# A nanobody against a DUF5615 domain-containing protein

Target, a DUF5615 domain-containing protein from Phycisphaerae: MKVLLDENLPHDLRRLIVGRDCFTVAYMKWNGLTNGKLLATAADAGFDVMLTLDAGIEFQHDVRQLPLSVMIVRARTSDMDDLAPLVPAILQHLAKLEPRSVVKVS

Starting nanobody, numbered sequentially like the target: QVQLQESGGGLVQPGGSLRLSCAASGDVSSIYFMGWYRQSPGKQRELVATILSGGGTYHVYSVKGRFTISRENAKNAWYLQMNSLKPEDTGVYYCHAITESGGQSWGQGTQVTVSS

Here is the predicted structure of the unmutated complex.
């Protein structure tokens, strides 16, 4: 499973996404792509899911036509102190991930 | 299923140290996420530190540089070394484990009291 971390997630979160090939938007050099272009580009590169703090993705796209799955992480802030407690739920949802779905984790 | 047992809590003066231990038994081979949480009176249980099966660690800002989580794979145990203790560290400390199937296990808790 290949996991993409959106720009709004801290790079250190990658170290807690164990057992998956996890990359950031910055590592892939996809900074500045619109959400639609980013999702299409990630799907073409073989990514299964993008993690993001941006809940707006659900309203910007027809979720029935997504090119890959999106996990919306509903943390209070982007600080690792607020994200680390959610990692167990993130990993549980990744283990049962349905293709081309939207998953919300809080 | 996994059973967890804490030990090492107690009463200590500010600036002192304690070492908490968590021993796991049962289906321990599936544990991949291990950690320590604490609960102060009137507050919700909060993360203190975590260690993954691959060795990666995270410590919350309020304890970083003072507390160190570690793991002993041969004994199915993990530890919290607590240095430079402060009165605000007082609480019940719980060890926590998550298995690959998503099951969570908690210990019964050990009291840590930092007081003169």
């Amino acid at each position: 499973m290949k996991v993409l971390l959106d720009e709004n997630l801290p790079h250190d979160l990658r170290r807690l996404i164990v057992g998956r090939d996890c990359f950031t938007v910055a590592y892939m050099k996809w900074n500045g792509l619109t959400n639609g272009k980013l999702l299409a580009t990630a799907a073409d590169a073989g990514f299964d899911v993008m993690l993001t703090l941006d809940a707006g993705i659900e309203f910007q796209h027809d979720v029935r036509q997504l090119p890959l799955s999106v996990m919306i992480v509903r943390a209070r802030t982007s600080d690792m102190d607020d994200l680390a407690p959610l990692v167990p739920a993130i990993l549980q949802h990744l283990a049962k991930l349905e293709p081309r779905s939207v998953v919300k984790v809080s | 299923q996994v059973q967890l047992q804490e030990s090492g809590g107690g009463l200590v003066q500010p600036g002192g140290s304690l070492r908490l231990s968590c021993a796991a038994s049962g289906d321990v081979s599936s544990i991949y996420f291990m950690g320590w949480y604490r609960q102060s009176p009137g507050k919700q249980r909060e993360l203190v530190a975590t260690i993954l099966s691959g060795g990666g660690t995270y410590h919350v800002y309020s304890v970083k540089g003072r507390f160190t989580i570690s793991r002993e794979n041969a004994k199915n145990a993990w530890y919290l070394q607590m240095n430079s203790l402060k009165p605000e560290d007082t609480g019940v400390y719980y060890c926590h484990a998550i298995t690959e199937s998503g099951g969570q296990s908690w210990g019964q808790g050990t009291q840590v009291t930092v007081s003169s």

All structures and effects described here are predictions from a structural model, unverified by measurement.

## CDR2 and its neighbours

In round 1, introducing S53->R and G56->A into the binder greatly raised its predicted affinity. Neither position had held a steady contact, and R53 still held none, while A56 brushed the target's R15, L16 and V18. Such light contact hardly explained so large a gain. Both mutations were carried forward.

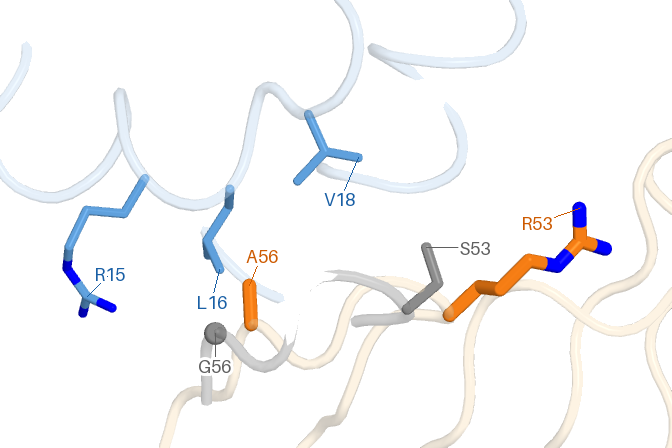
G56->A and S53->R near the target's R15, L16 and V18, with old side chains gray, new ones orange and target residues blue. Each close-up shows one of several predicted models, with close polar atoms joined by dashes; the description keeps to bonds found in a majority of the models.

In round 2, the binder was modified through F33->I and Y58->V, and its predicted affinity fell sharply. No reliable binding mode emerged. F33 had rested on the target's V87 and P88, while Y58 had covered L16, M80, D81 and A84 and hydrogen-bonded to D81, including its backbone. Smaller aliphatic groups probably could not replace one or both rings.

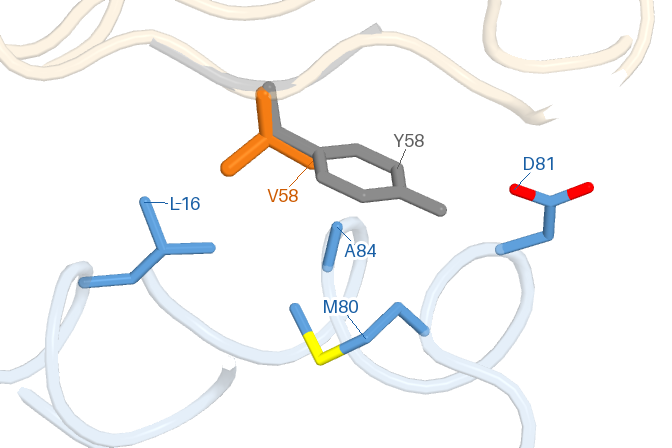
Y58->V, laid onto the earlier design's pose, beside the target's L16, M80, D81 and A84.

## CDR1 and the target loop

With Y32->E and Q104->S applied in round 3, binding was presumably much enhanced. Y32 had leaned on the target's L91 and hydrogen-bonded to the P88 backbone. E32 instead lay against V18 and formed a salt bridge with R20, a plausible source of the gain. S104 grazed the target's Q92, which Q104 had not steadily reached. Elsewhere, the binder's A56, H96 and I98 settled against the target's R15, P88 and Q92, respectively. This design became the running best.

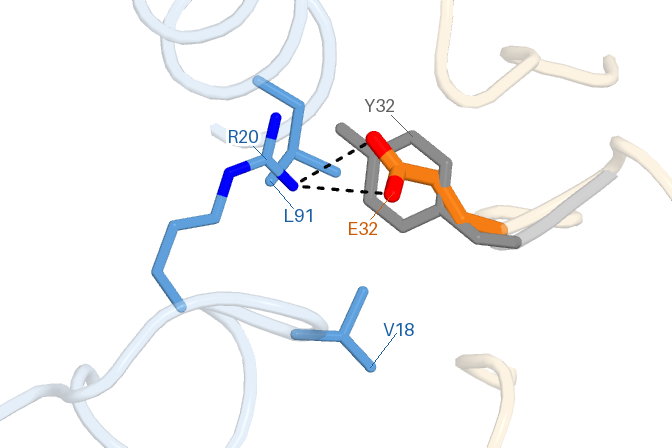
Y32->E, with the old binder laid onto the new pose, near the target's V18, R20 and L91.

## The edges of CDR2 and CDR3

Round 4 made two changes, R53->Y and S101->W, and the predicted outcome was a steep decline. R53 had only skimmed the target's V18, and S101 its A95 and K96, yet the variant could not be placed with confidence. Large rings may have crowded these margins, though the old contacts offered little explanation.

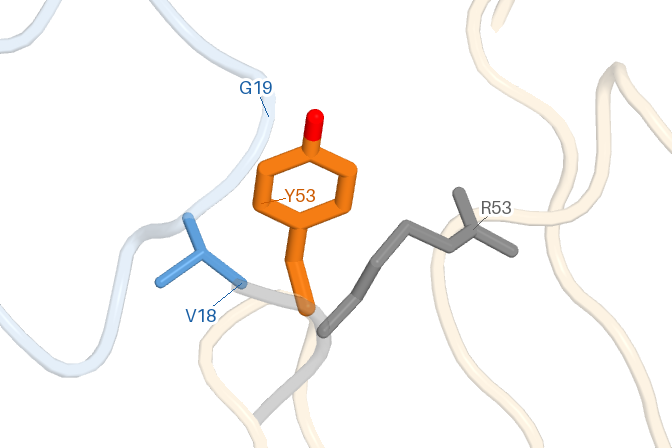
R53->Y near the target's V18 and G19.

The binder bearing A56->S and T57->R, in round 5, was predicted to engage the target about as tightly as the running best. S56 kept alanine's contact with the target's R15 and added a hydrogen bond to its backbone. However, T57's backbone hydrogen bond to R15 gave way to a glancing touch from R57. The effects may have cancelled, and neither mutation was kept.

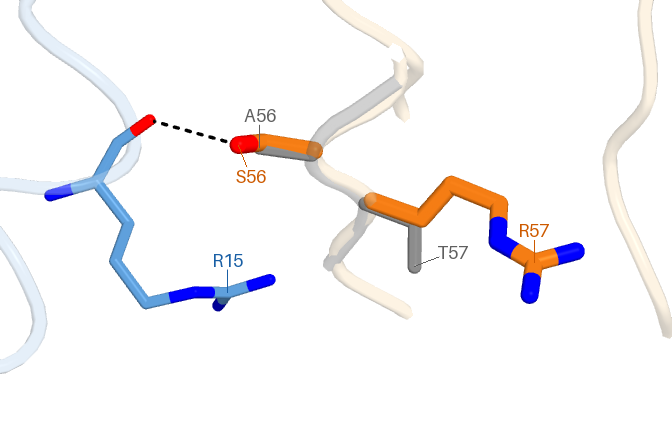
A56->S and T57->R beside the target's R15.

Introducing A56->S and S101->G in round 6 left predicted affinity roughly unchanged. S56 again lay against the target's R15, this time without the hydrogen bond. G101 still brushed the target's A95 but no longer K96, suggesting that serine had contributed little there. The running best stood.

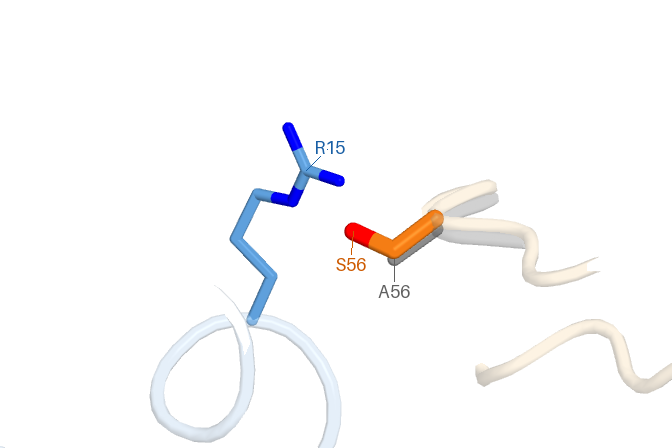
A56->S beside the target's R15.

## Between the target's R20 and P88

Round 7 modified the binder through E32->S and I98->G, and predicted affinity dropped heavily, with no dependable pose. Serine lacked the charge and length with which E32 had met the target's R20. Glycine removed the side chain that had rested on P88 and Q92. Either loss could have been responsible.

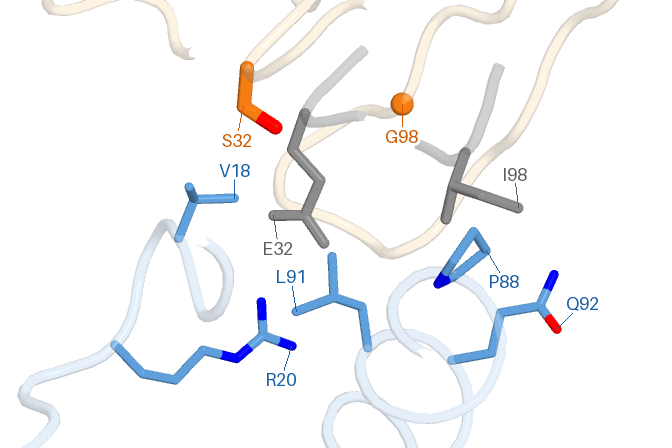
E32->S and I98->G among the target's V18, R20, P88, L91 and Q92.

With E32->Y and R53->K applied in round 8, binding was presumably much reduced. Y32 returned to the target's L91 and P88 backbone, giving up V18 and R20, and K53 made no lasting contact. The binder shifted, and its F33, A56 and H96 lost their hold on the target's L91, R15 and P88, respectively. This suggested that E32 helped set the seating of the whole interface.

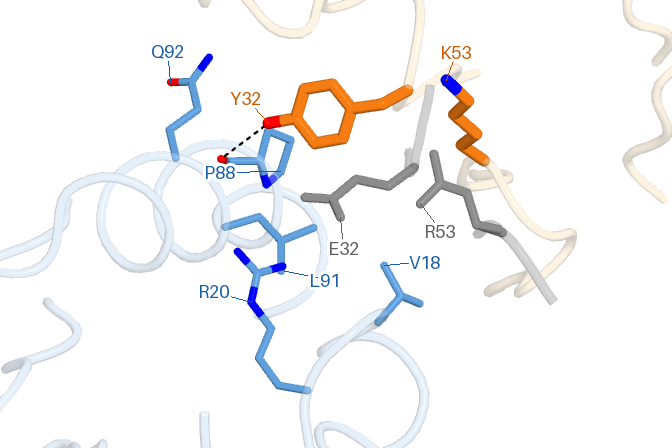
E32->Y and R53->K near the target's V18, R20, P88, L91 and Q92.

## The patches around the target's D81 and V18

Round 9 brought Y58->D and E100->Y, and the computed outcome was a severe decline, with no credible placement. Aspartate removed the ring spanning the target's L16, M80, D81 and A84 and would have set a negative charge near D81. E100 had merely grazed the target's A95, so position 58 was the likelier cause.

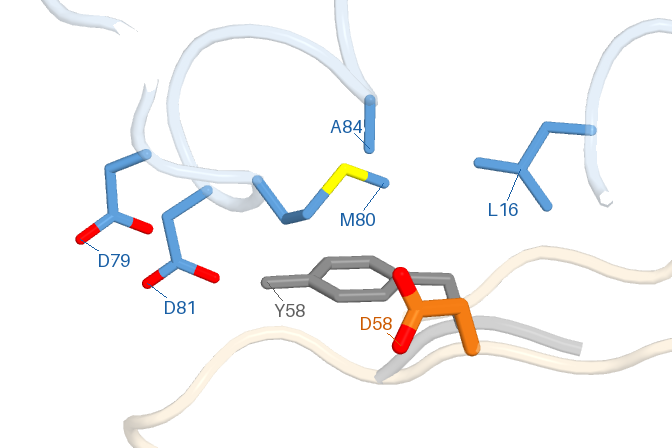
Y58->D, laid onto the earlier design's pose, beside the target's L16, D79, M80, D81 and A84.

The binder bearing E32->D and L52->F, in round 10, was predicted to engage the target far less tightly than the running best. Its pose was unresolved. Aspartate kept the charge but may have been too short to reach the target's R20. Phenylalanine may have overfilled the space where L52 had met L16 and V18.

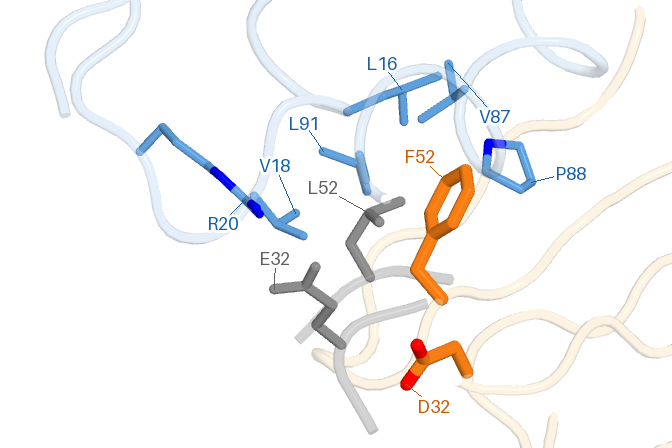
L52->F and E32->D among the target's L16, V18, R20, V87, P88 and L91.

Introducing E32->Y and A56->G in round 11 greatly lowered predicted affinity and left no trustworthy pose. These reversions removed the carboxylate paired with the target's R20 and the methyl group lying against R15. The binder's R53 and S104 apparently could not sustain the earlier gains without them.

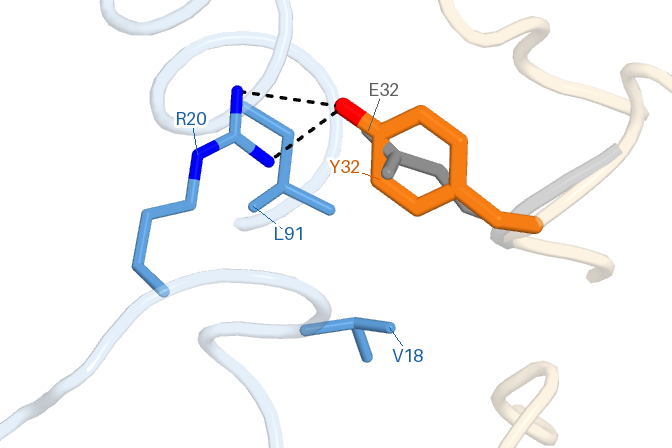
E32->Y near the target's V18, R20 and L91.

In round 12, the binder was modified through Y58->L and S101->Q, and predicted affinity plunged. Again no convincing complex formed. Leucine was hydrophobic but lacked tyrosine's flat ring and a hydroxyl to offer the target's D81. S101 had been peripheral, so the common thread with rounds 2 and 9 was the loss of Y58, although it was never replaced alone.

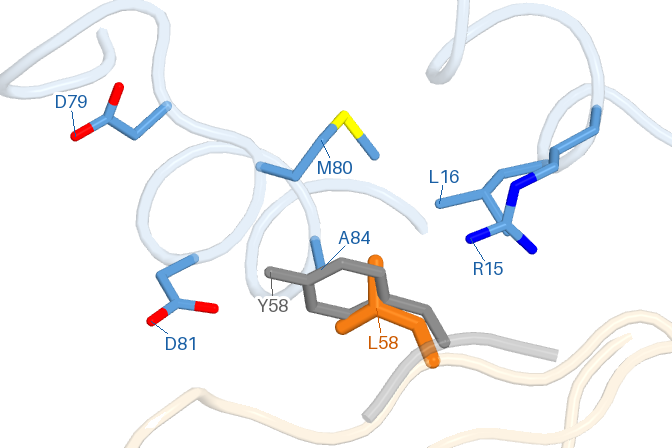
Y58->L beside the target's R15, L16, D79, M80, D81 and A84.

## Side chains facing the target's helices and loop

With F33->Y and A56->V applied in round 13, binding was presumably enhanced. Y33 covered the target's V87, P88 and L91 as phenylalanine had, and V56 stayed against R15. Slightly larger groups may have filled these sites more snugly, but the unchanged partners did not reveal which mutation helped. Both entered the running best.

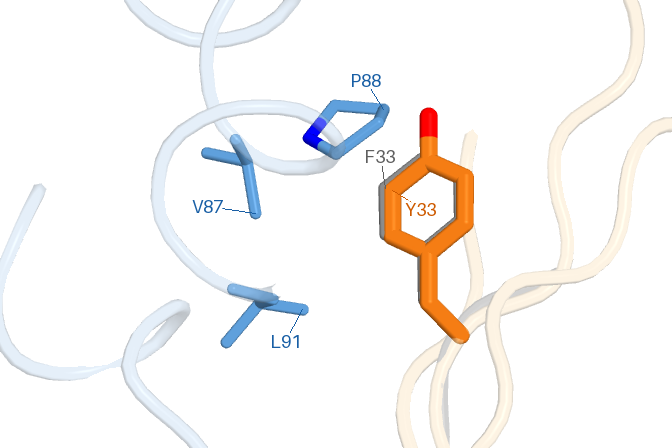
F33->Y beside the target's V87, P88 and L91.

Round 14 made the changes E32->W and S101->T, and the predicted outcome was a decline. W32 lay against the target's V18 and G19 but lost the salt bridge to R20, while T101 only skimmed A95. The ring's contact surface seemed an incomplete substitute for the charge pair.

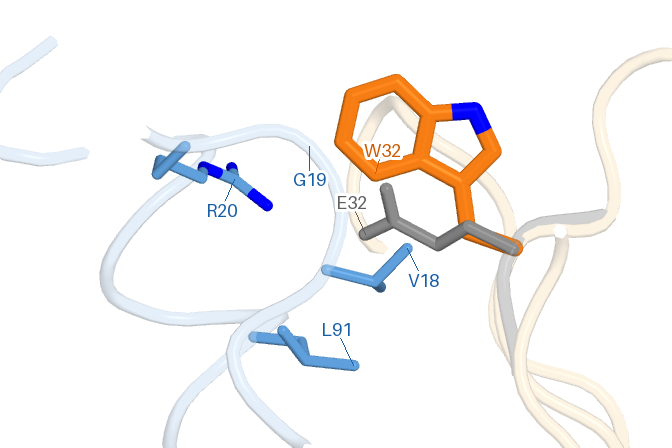
E32->W near the target's V18, G19, R20 and L91.

The binder bearing E32->Y and V56->W, in round 15, was predicted to engage the target far less tightly than the running best. Y32 kept contact with the target's V18, but offered R20 a hydrogen bond in place of the salt bridge. W56 reached the target's R15 and L16, while the binder's Y58 lost L16. The bulky indole may thus have gained its contact at a neighbour's expense.

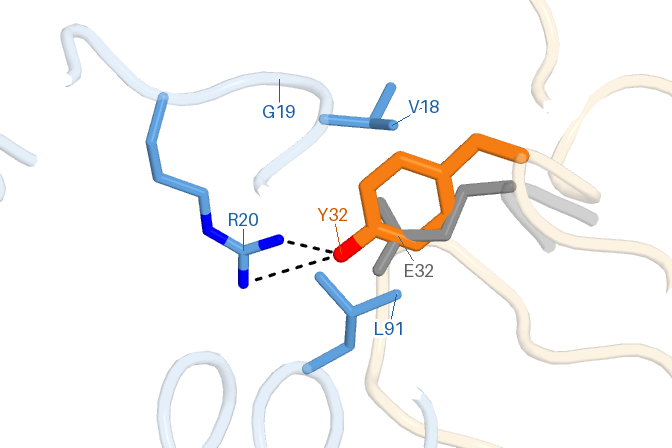
E32->Y beside the target's V18, G19, R20 and L91.

Introducing Y33->S and I98->Y in round 16 sharply lowered predicted affinity. S33 gave up the target's V87 and L91 and only brushed P88, while Y98 kept P88 but lost Q92. The binder moved: E32 let go of the target's V18 and R20, and V56 slid from R15 to V18. Reshaping the contacts around P88 appeared to unsettle the rest of the interface.

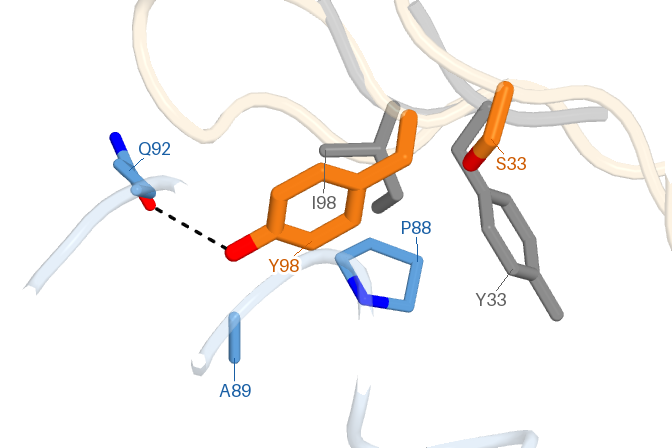
I98->Y and Y33->S, with the old binder laid onto the new pose, near the target's P88, A89 and Q92.

## The whole interface

The best design came from round 13 and carried Y32->E, F33->Y, S53->R, G56->V and Q104->S. Its interface was modelled with confidence, and its predicted binding far exceeded that of the starting nanobody.

Final sequence: QVQLQESGGGLVQPGGSLRLSCAASGDVSSIEYMGWYRQSPGKQRELVATILRGGVTYHVYSVKGRFTISRENAKNAWYLQMNSLKPEDTGVYYCHAITESGGSSWGQGTQVTVSS

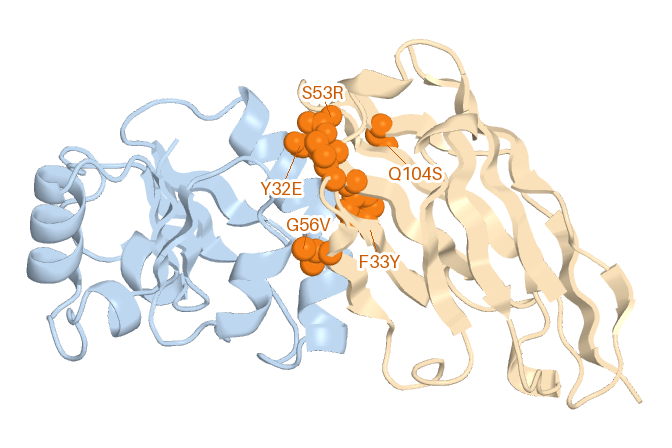
The final complex, with the target pale blue, the binder pale orange and side chains that differ from the start as orange spheres.

The predictions favored a binder with glutamate at 32 to pair with the target's R20, an aromatic ring at 33 over V87, P88 and L91, and tyrosine at 58 to cover the L16, M80 and A84 patch while hydrogen-bonding to D81. Position 56 suited a compact side chain against the target's R15, with valine in the best design. The binder's L52, against L16 and V18, and I98, against P88 and Q92, were best left in place. Its L47, V60, Y61, H96 and G102 also met the target's helices but were never varied.

Because mutations always came in pairs, individual preferences remained inferences. The predictions argued against shortening or neutralizing E32, losing the rings at 33 or 58, replacing I98 with glycine or tyrosine, and placing bulky aromatics at 52, 56 or the lightly engaged edges of the interface.